# Reading a Helical Minibinder Against a DUF3168 Protein, One Substitution at a Time

The target is a DUF3168 domain-containing protein from Desulfovibrio; the sequence shown may be only one of its domains. The binder is a 64-residue helical minibinder. Every structure here, and every statement about stronger or weaker binding, comes from computation and not from an experiment.

Target sequence: MILELLTELEVFLQQALATVPLPSPERGAGELAPARVFLGAIPRTTEEHKAFPCAVLRWQKGEDTEEDSSETVDILLGVYSPAGLDIAETWIAVLVGRLRRLLLEHRCLGKWEMELPLTSAKPDPEKQQERFHIATISTQWRRTLPSDPVMEA

Starting binder sequence: MTDEQLEELKNMVRNLMKAYETMDKAELRIILRSVKRSVADQPEKAAEIFRLARELEDLIDASD

A model of the two together, with the target as the first chain:
């Protein structure tokens, strides 16, 4: 069930971020590219700077009850800023705003419905790097479980 | 801001001018406003950045 949700979220993020070219240090000074989407973590073999711009889907928590399943998935956004902190703050705010708007407009992904509140946060400003900024959007999803088809058949 | 950072920022604006037709215009205006603020204290060194930003704003204003 979690892989189904993560796959739906991966497609959603790829589509949502495809039309937002972001500063890409891997491509060169002032060059732009869409964010890359990763499940779980950026691969160990990728240099940190080369992974930006990125979105990382991290599963945090799941719960099953008799009637439904719920999953908590964080979206970690990473942006590079060519001109220091002020521009990176604006870029990250634009991305967070876009994703929040799209999630609130389209609250269903496959069988999953997003729950409120939808929250976003940046790490402590004192821990942000000058050129590399991160923000997190925390999402909660719920689906109803079918009646046990084996027992009911 | 170093000369290298200014050149990088200038290139970013040029690349935004190539991509603007497919971008959300309200988001792009916010980005351009931030660019102008970050160089506002060095108007002579950033003159080309201001010119490019204004040209892009004009392109945005002309589109629907």
């Amino acid at each position: 069930m979690i892989l189904e949700l993560l796959t739906e979220l991966e497609v959603f993020l790829q589509q949502a971020l495809a039309t937002v070219p972001l500063p890409s240090p891997e491509r060169g000074a002032g060059e732009l590219a869409p964010a890359r989407v990763f499940l779980g973590a950026i691969p160990r073999t990728t240099e940190e700077h080369k992974a930006f711009p990125c979105a990382v889907l991290r599963w945090q928590k799941g719960e099953d009850t008799e009637e439904d399943s719920s999953e908590t998935v964080d979206i970690l956004l990473g942006v590079y800023s060519p001109a220091g902190l002020d521009i990176a703050e604006t870029w990250i705010a634009v991305l967070v705003g876009r994703l929040r708007r799209l999630l609130l407009e389209h609250r269903c992904l496959g069988k999953w419905e997003m729950e409120l509140p939808l929250t976003s946060a940046k790490p402590d400003p004192e821990k942000q790097q000058e050129r590399f900024h991160i923000a997190t959007i925390s999402t909660q999803w719920r689906r109803t479980l079918p009646s046990d088809p084996v027992m009911e058949a | 801001m170093t000369d290298e950072q200014l050149e990088e920022l200038k290139n970013m604006v040029r690349n935004l001018m190539k991509a603007y037709e497919t971008m959300d215009k309200a988001e792009l205006r916010i980005i351009l406003r931030s660019v102008k603020r970050s160089v506002a204290d060095q108007p002579e060194k950033a003159a080309e950045i201001f010119r490019l930003a204004r040209e892009l704003e004009d392109l945005i204003d002309a589109s629907d």

The target's site combines a helix with several nearby loops. The helix presents Ile87, Thr90, Trp91, Val94 and Arg98. The loops contribute Pro21, Ala29, Gly30, Leu32, Pro82 and Ala83, with Tyr80 on a strand beside them. The surface is largely nonpolar, with positive charge at one end from Arg98 and Arg101 and more from Arg131.

In the starting model, the binder's first helix lies over the loops, and its second helix faces the target's helix. Binder Leu9 and Met12 supply nonpolar contacts, Asn11 and Asn15 sit near Gly30, and Glu27 pairs with the arginines. Each mutant below is compared with the incumbent, the best design up to that point. Try to guess each outcome before reading on.

## Glutamate 8 to phenylalanine

Position 8 is on the binder's first helix. Glu8 touches the target's Ala29, Tyr80 and Pro82, hydrogen-bonds to Tyr80 and forms a salt bridge with Arg131.

The glutamate 8 to phenylalanine mutant, modelled in complex with the target, is seemingly a stronger binder, and it becomes the incumbent. Phe8 gives up both polar interactions but reaches Pro23, Ala29, Gly30, Tyr80, Pro82 and Leu85. Nearby, binder Gln5 gains a hydrogen bond to the backbone of Ala83. A likely reason is that a large aromatic ring suits this mostly nonpolar pocket better than a charged side chain does.

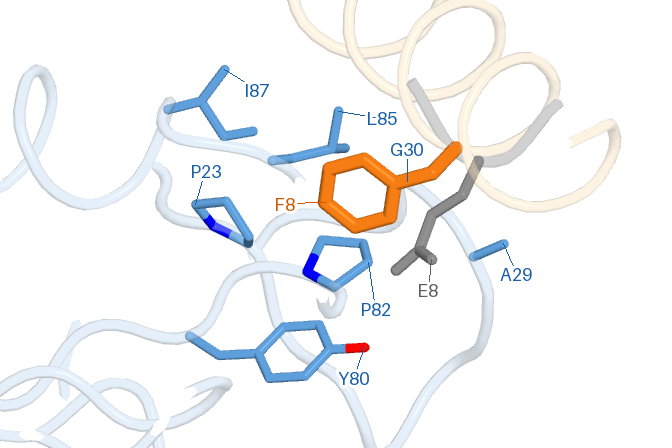
The glutamate 8 to phenylalanine substitution, with the old side chain in gray, the new one in orange and the target's Pro23, Ala29, Gly30, Tyr80, Pro82, Leu85 and Ile87 in blue. Only one of the repeated predictions is pictured each time, with dashes for its possible hydrogen bonds; a bond that most other predictions lack is treated as absent in the text.

## Glutamate 27 to aspartate

Glu27, on the second helix, rests against the target's Val94 and forms a salt bridge with Arg98. Aspartate keeps the negative charge on a shorter side chain.

Within the binder, the glutamate 27 to aspartate change is predicted to decrease affinity for the target, so the incumbent stays. Asp27 still meets Val94, but its salt bridge is now with Arg101 instead of Arg98. The shorter reach may be what costs the original pairing.

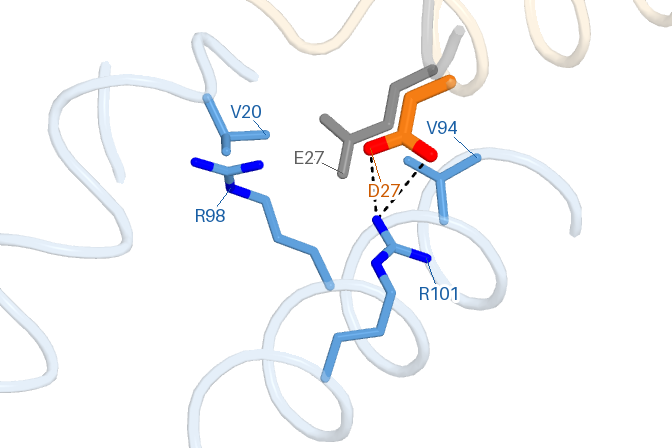
The glutamate 27 to aspartate substitution, shown with the target's Val20, Val94, Arg98 and Arg101.

## Phenylalanine 8 to leucine

This substitution returns to position 8, where Phe8 touches Pro23, Ala29, Gly30, Tyr80, Pro82 and Leu85. Leucine is also nonpolar, but smaller and not aromatic.

The phenylalanine 8 to leucine mutant is predicted to bind far less strongly, and it is set aside. Of the residues Phe8 touched, Leu8 keeps only Ala29. Nonpolar character alone seems insufficient here; the size of the ring probably matters too.

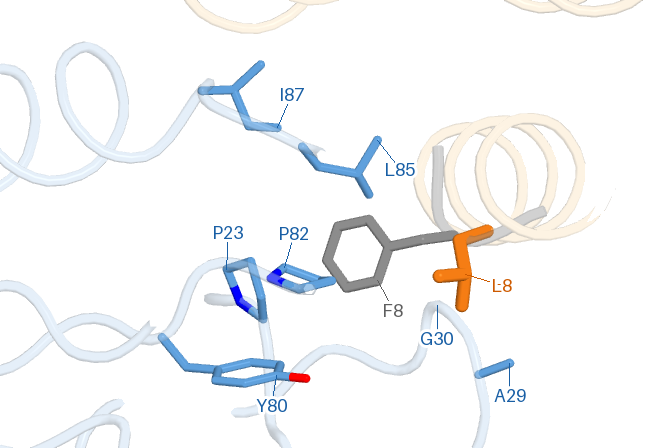
The phenylalanine 8 to leucine substitution, shown with the target's Pro23, Ala29, Gly30, Tyr80, Pro82, Leu85 and Ile87.

## Glutamate 27 to glutamine

Here Glu27, with its Val94 contact and Arg98 salt bridge, gives way to a side chain of similar size but no charge.

Our model estimates that glutamate 27 to glutamine greatly diminishes binding, so Glu27 remains in the incumbent. Gln27 keeps the contact with Val94 and loses the salt bridge. Binder Asp24 now pairs with Arg101, which does not appear to compensate. The likely lesson is that negative charge at position 27 matters beside the target's arginines.

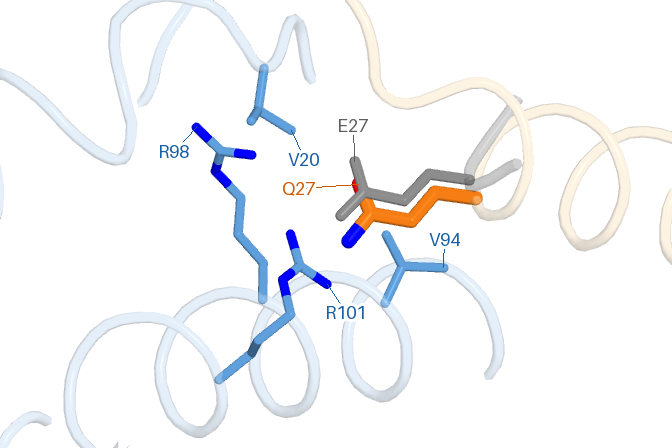
The glutamate 27 to glutamine substitution, shown with the target's Val20, Val94, Arg98 and Arg101.

## Methionine 12 to aspartate

Met12 lies on the first helix and rests against the target's Trp91. Aspartate puts a short, charged group in its place.

The methionine 12 to aspartate mutant, modelled in complex with the target, is seemingly a weaker binder, and the incumbent is unchanged. Asp12 loses Trp91 and has only marginal contact with Pro23, Leu32 and Ala83. Binder Gln5 also loses its hydrogen bond to the backbone of Ala83, while Glu4 gains a salt bridge with Arg131. A charged group is probably a poor replacement for a nonpolar one beside tryptophan.

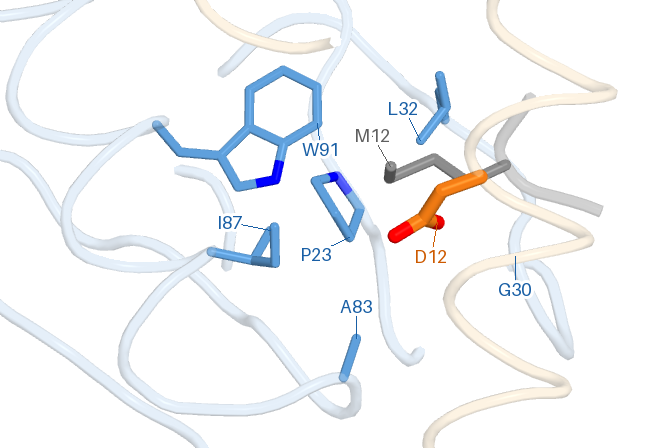
The methionine 12 to aspartate substitution, shown with the target's Pro23, Gly30, Leu32, Ala83, Ile87 and Trp91.

## Phenylalanine 8 to tyrosine, leucine 9 to isoleucine, methionine 23 to leucine

Three substitutions arrive together. Phe8 fills the pocket already described, Leu9 touches Leu85, and Met23, in the loop between the first two helices, touches Pro21.

Within the binder, this triple change is predicted to decrease affinity for the target, and none of it is carried forward. Tyr8 retains Ala29, Gly30, Pro82 and Leu85 but loses Pro23 and Tyr80. Ile9 and Leu23 keep the contacts of the residues they replace. The added hydroxyl on Tyr8 may fit poorly, but the three effects cannot be separated.

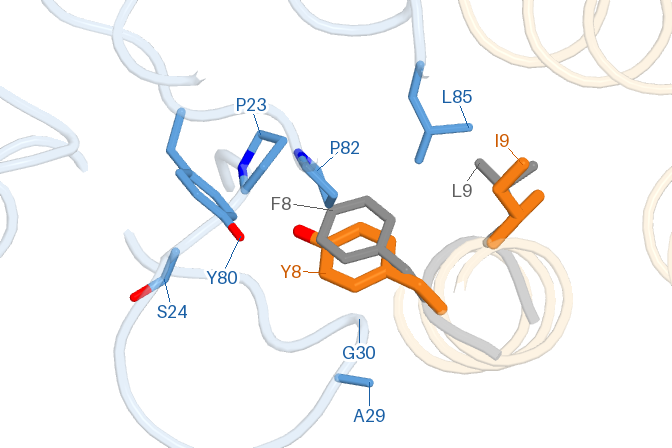
The phenylalanine 8 to tyrosine and leucine 9 to isoleucine substitutions, shown with the target's Pro23, Ser24, Ala29, Gly30, Tyr80, Pro82 and Leu85.

## Phenylalanine 8 to methionine

Now Phe8, with its broad contact from Pro23 to Leu85, is exchanged for methionine, which is long, flexible and nonpolar.

The phenylalanine 8 to methionine mutant is expected to bind much less strongly, so Phe8 stays. Met8 touches only Ala29 and Pro82, and binder Gln5 loses its packing on Leu85. As with leucine, a nonpolar side chain without the ring seems unable to cover the same surface.

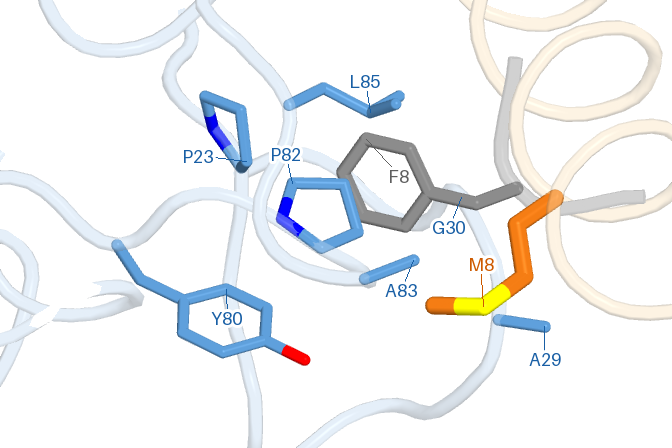
The phenylalanine 8 to methionine substitution, shown with the target's Pro23, Ala29, Gly30, Tyr80, Pro82, Ala83 and Leu85.

## Asparagine 11 to threonine

Asn11, on the first helix, hydrogen-bonds to the backbone of Ala29 and touches Gly30. Threonine is smaller but still polar.

Our model estimates that asparagine 11 to threonine does not change binding appreciably, and the incumbent keeps asparagine. Thr11 still touches Gly30 but lacks the hydrogen bond to Ala29. Elsewhere, binder Asn15 gains a hydrogen bond to Glu31, while Met12 loses Trp91. These gains and losses may roughly cancel.

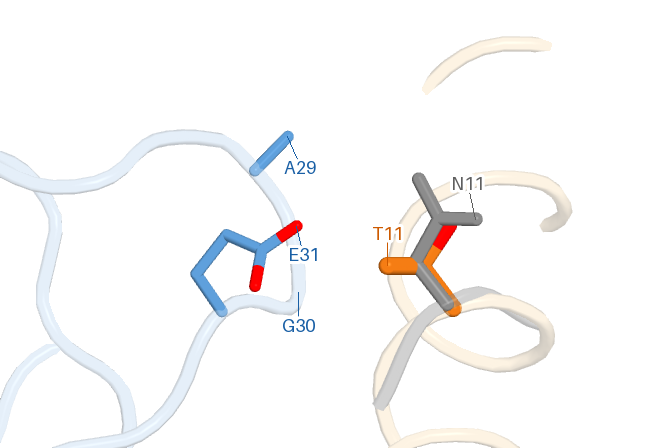
The asparagine 11 to threonine substitution, shown with the target's Ala29, Gly30 and Glu31.

## Alanine 26 to aspartate

Ala26 is on the second helix and has no steady contact with the target. The substitution adds a negative charge.

The alanine 26 to aspartate mutant, modelled in complex with the target, is seemingly no different as a binder, and it does not replace the incumbent. Asp26 also makes no steady contact, which fits the small effect.

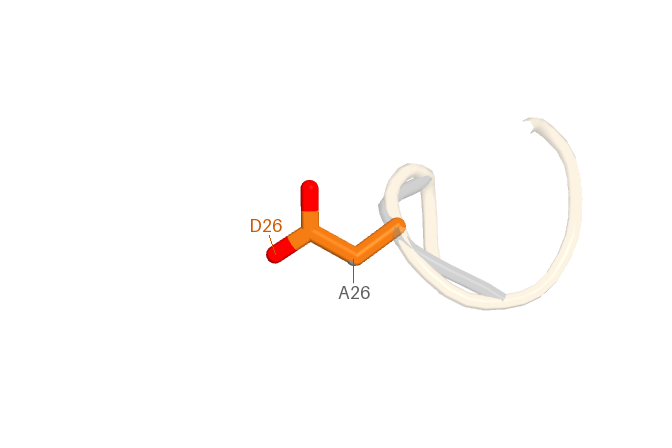
The alanine 26 to aspartate substitution, with no target residue close enough to be drawn.

## Alanine 19 to leucine, threonine 22 to lysine, serine 63 to alanine

Ala19 and Thr22, toward the end of the first helix, have only marginal contact with Pro21 and Thr19, respectively. Ser63, on the third helix, has no steady contact.

Within the binder, this triple change is not expected to alter affinity for the target noticeably, and the incumbent stands. Leu19 does gain contact with Pro21 and Leu32, while Lys22 and Ala63 contribute nothing new. The added nonpolar contact brings no visible benefit, and the contacts do not show why.

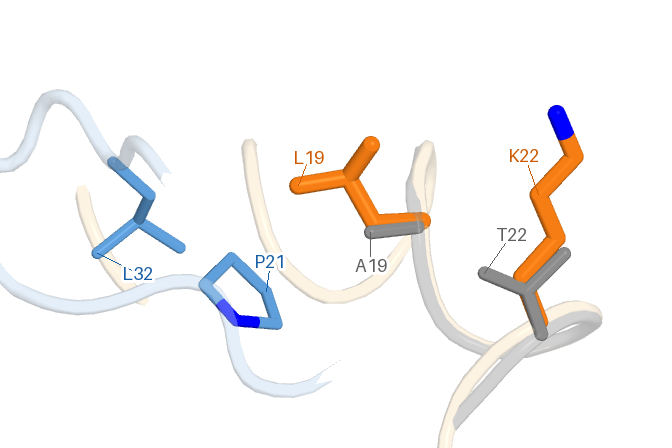
The alanine 19 to leucine and threonine 22 to lysine substitutions, shown with the target's Pro21 and Leu32.

## Glutamine 5 to lysine, phenylalanine 8 to leucine, isoleucine 30 to glutamate

Gln5 hydrogen-bonds to the backbone of Ala83 and touches Leu85. Phe8 fills its pocket, and Ile30, on the second helix, only grazes Thr90 and Val94.

The triple mutant is predicted to bind far less strongly, and all three substitutions are dropped. Lys5 touches Ala83 and Leu85 without the hydrogen bond, Leu8 keeps only Ala29 and Pro82, and Glu30 has marginal contact with Thr90. Leucine at position 8 is already costly alone, so it is a likely contributor; the shares of the other two are unknown.

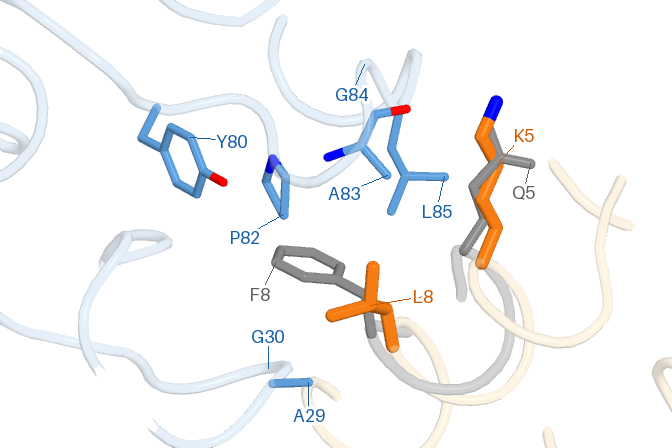
The phenylalanine 8 to leucine and glutamine 5 to lysine substitutions, shown with the target's Ala29, Gly30, Tyr80, Pro82, Ala83, Gly84 and Leu85.

## Methionine 12 to isoleucine

Met12 touches Trp91. Unlike aspartate, isoleucine keeps the position nonpolar.

Our model estimates that methionine 12 to isoleucine leaves binding about the same, so methionine remains. Ile12 keeps Trp91 and adds Gly30, although binder Leu16 loses Trp91 and Ile31 loses Thr90. The preserved nonpolar character probably explains why this change is tolerated.

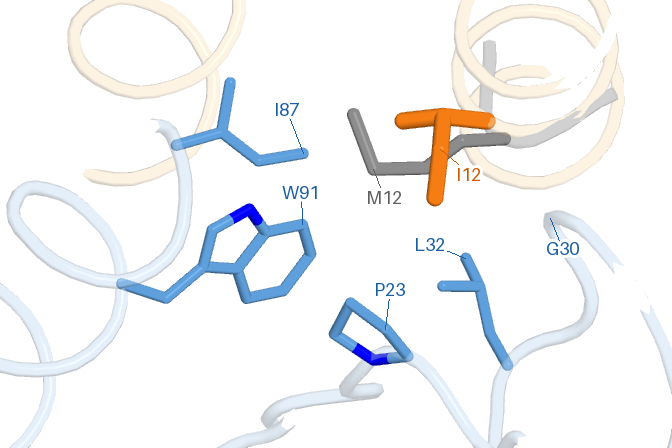
The methionine 12 to isoleucine substitution, shown with the target's Pro23, Gly30, Leu32, Ile87 and Trp91.

## Phenylalanine 8 to tyrosine, leucine 16 to phenylalanine, serine 34 to alanine

Phe8 sits in its pocket, Leu16 touches Leu32 and Trp91, and Ser34, on the second helix, touches Thr90 and hydrogen-bonds to it.

This triple mutant, modelled in complex with the target, is seemingly a weaker binder, and the incumbent holds. Tyr8 again loses Pro23 and Tyr80, Phe16 keeps both of its predecessor's contacts, and Ala34 touches Thr90 without the hydrogen bond. The trial alone cannot say which substitution is responsible.

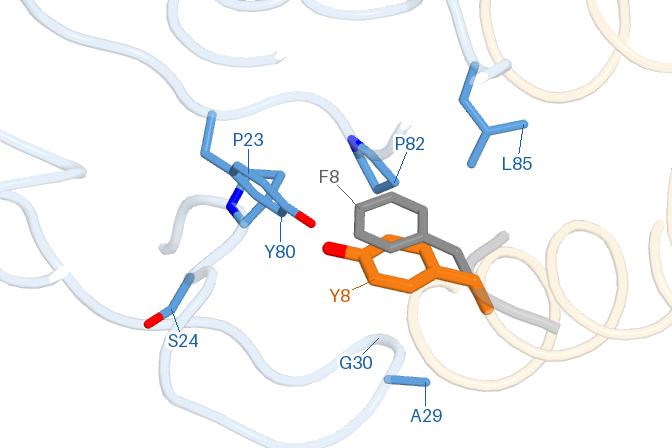
The phenylalanine 8 to tyrosine substitution, shown with the target's Pro23, Ser24, Ala29, Gly30, Tyr80, Pro82 and Leu85.

## Serine 34 to alanine

This mutant isolates one member of the previous trio. Ser34 touches Thr90 and hydrogen-bonds to it; alanine cannot make that bond through its side chain.

Within the binder, the serine 34 to alanine change is predicted to increase affinity for the target, and it joins the incumbent. Ala34 still touches Thr90. The hydrogen bond may not repay the cost of burying a polar group. Alanine 34 is therefore an unlikely culprit in the previous trio.

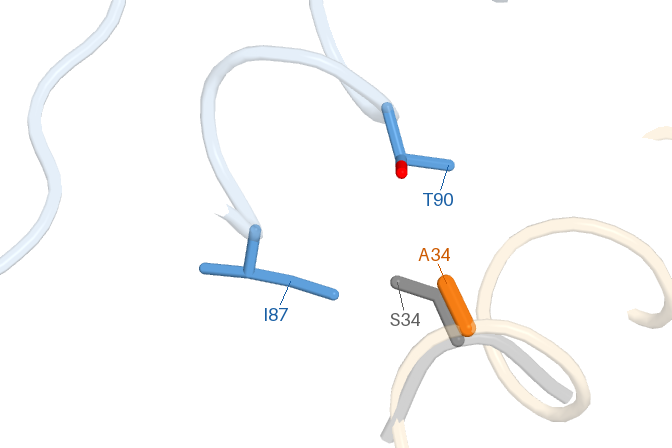
The serine 34 to alanine substitution, shown with the target's Ile87 and Thr90.

## Threonine 22 to glycine, isoleucine 31 to valine, phenylalanine 50 to leucine

Thr22 grazes Thr19, while Ile31, on the second helix, touches Thr90, Trp91 and Val94. Phe50, on the third helix, has no steady contact with the target.

The triple mutant is predicted to be a stronger binder than the incumbent, and all three substitutions are carried forward. Yet Val31 retains only Trp91, Gly22 still grazes Thr19, and Leu50 remains away from the target. The contacts do not explain the gain, and no single substitution can claim it.

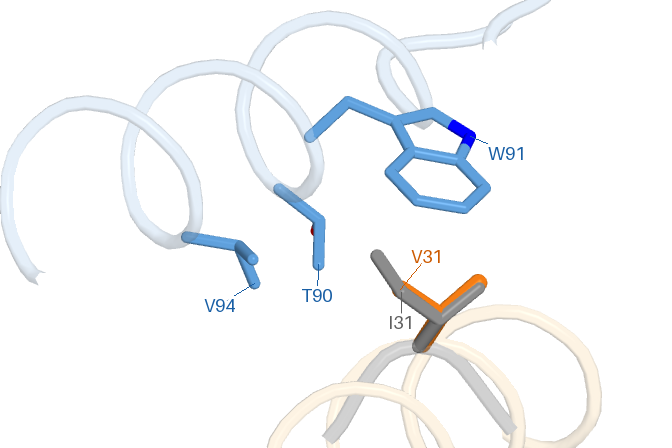
The isoleucine 31 to valine substitution, shown with the target's Thr90, Trp91 and Val94.

## Phenylalanine 8 to methionine, leucine 16 to tyrosine, alanine 19 to glutamine

In the current incumbent, Phe8 also touches Ser81. Leu16 touches Leu32 and Trp91, and Ala19 grazes Pro21.

Our model estimates that this combination greatly diminishes binding, so it is rejected. Tyr16 gains hydrogen bonds to Trp91 and the backbone of Pro21, and Gln19 now touches Pro21. Met8, however, keeps only Ala29 and Pro82, and binder Asn11 loses its hydrogen bond to the backbone of Ala29. The loss at position 8 probably contributes, as methionine there is costly alone.

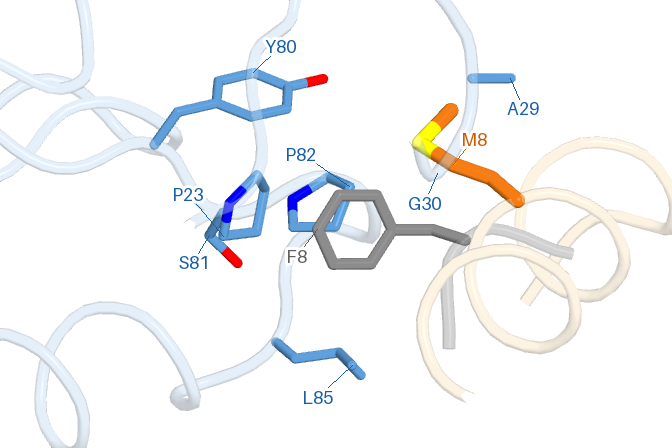
The phenylalanine 8 to methionine substitution, shown with the target's Pro23, Ala29, Gly30, Tyr80, Ser81, Pro82 and Leu85.

## Asparagine 11 to alanine, aspartate 24 to isoleucine, isoleucine 30 to leucine

Asn11 hydrogen-bonds to the backbone of Ala29 and touches Gly30. Asp24, in the loop, grazes Arg98, and Ile30 touches Val94.

The triple mutant, modelled in complex with the target, is seemingly a weaker binder, and the incumbent is kept. Ala11 touches Gly30 but loses the hydrogen bond, Ile24 grazes Arg98 and Arg101, and Leu30 touches Thr90 instead of Val94. The backbone of binder Gly22 gains hydrogen bonds to Thr19 and Arg98, apparently without rescuing the design. Losing a negative charge near arginines may hurt, but the effects remain entangled.

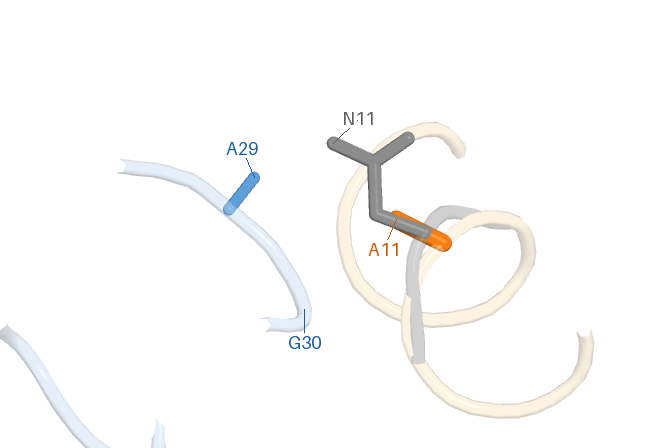
The asparagine 11 to alanine substitution, shown with the target's Ala29 and Gly30.

## Leucine 9 to alanine

Leu9, on the first helix, touches Leu85. Alanine keeps the position nonpolar but removes most of the side chain.

Within the binder, the leucine 9 to alanine change is predicted to decrease affinity for the target by a large margin, and leucine stays. Ala9 has no steady contact with the target, and binder Gln5 loses Gly84 and Leu85. Binder Val35 gains Ile87, but that seems too little to compensate. The smaller side chain probably leaves a gap.

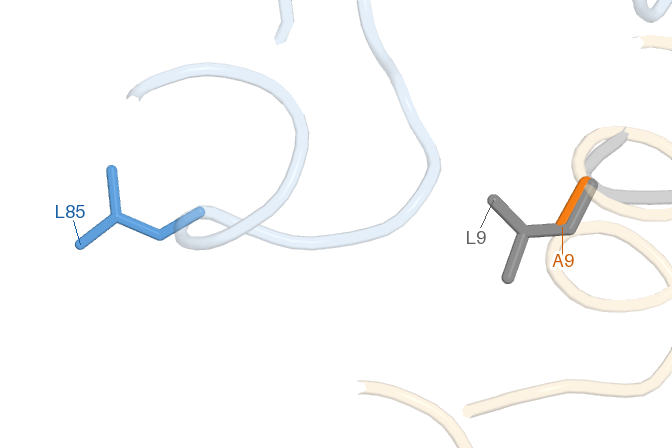
The leucine 9 to alanine substitution, shown with the target's Leu85.

## The best design

The overall best is the incumbent that carries phenylalanine 8, glycine 22, valine 31, alanine 34 and leucine 50. It is predicted to bind far more strongly than the starting design.

Best binder sequence: MTDEQLEFLKNMVRNLMKAYEGMDKAELRIVLRAVKRSVADQPEKAAEILRLARELEDLIDASD

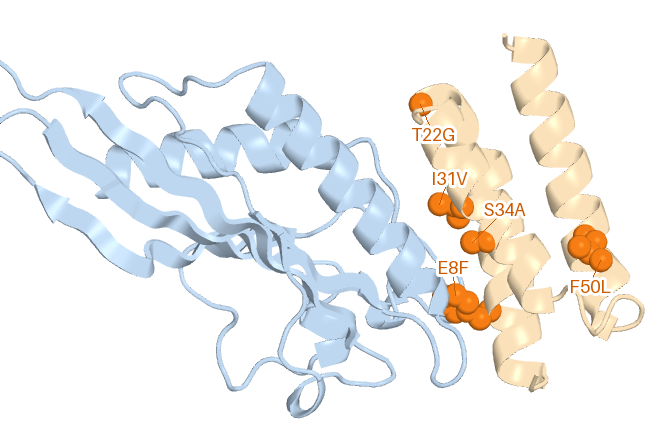
The whole complex, with the target in pale blue, the binder in pale orange and the side chains that differ from the start as orange spheres.

## What this target wants from a binder

Position 8 offers the clearest lesson. The predictions favor phenylalanine, set among the target's Pro23, Ala29, Gly30, Tyr80, Pro82 and Leu85. Glutamate, leucine and methionine each fare worse in direct comparisons. Tyrosine appears only in weaker combinations, so its own effect is less certain.

Next to it, position 9 favors a nonpolar side chain large enough to reach Leu85. Alanine is too small, and isoleucine is untested alone. Position 12 should stay nonpolar beside Trp91: methionine and isoleucine look equivalent, while aspartate is worse.

On the second helix, position 27 favors glutamate, whose charge and length together suit Arg98. Aspartate and glutamine both lose that salt bridge and are predicted to be weaker. At position 34, small and nonpolar alanine is preferred over serine, even at the cost of a hydrogen bond to Thr90.

Other positions call for restraint. Threonine can replace asparagine at position 11 with little predicted change, so the hydrogen bond to Ala29 does not look essential. Larger aromatic residues at position 16 occur only in weaker combinations, which leaves their own effect open. Valine at position 31 arrives in a favorable trio, but its share of the gain is unknown.

Overall, the predictions favor filling the loop pocket with an aromatic ring, keeping nonpolar contacts along Leu85 and Trp91, and reserving negative charge for the arginine end. They advise against shrinking or charging the nonpolar core, and against assuming that an extra hydrogen bond or contact must improve binding.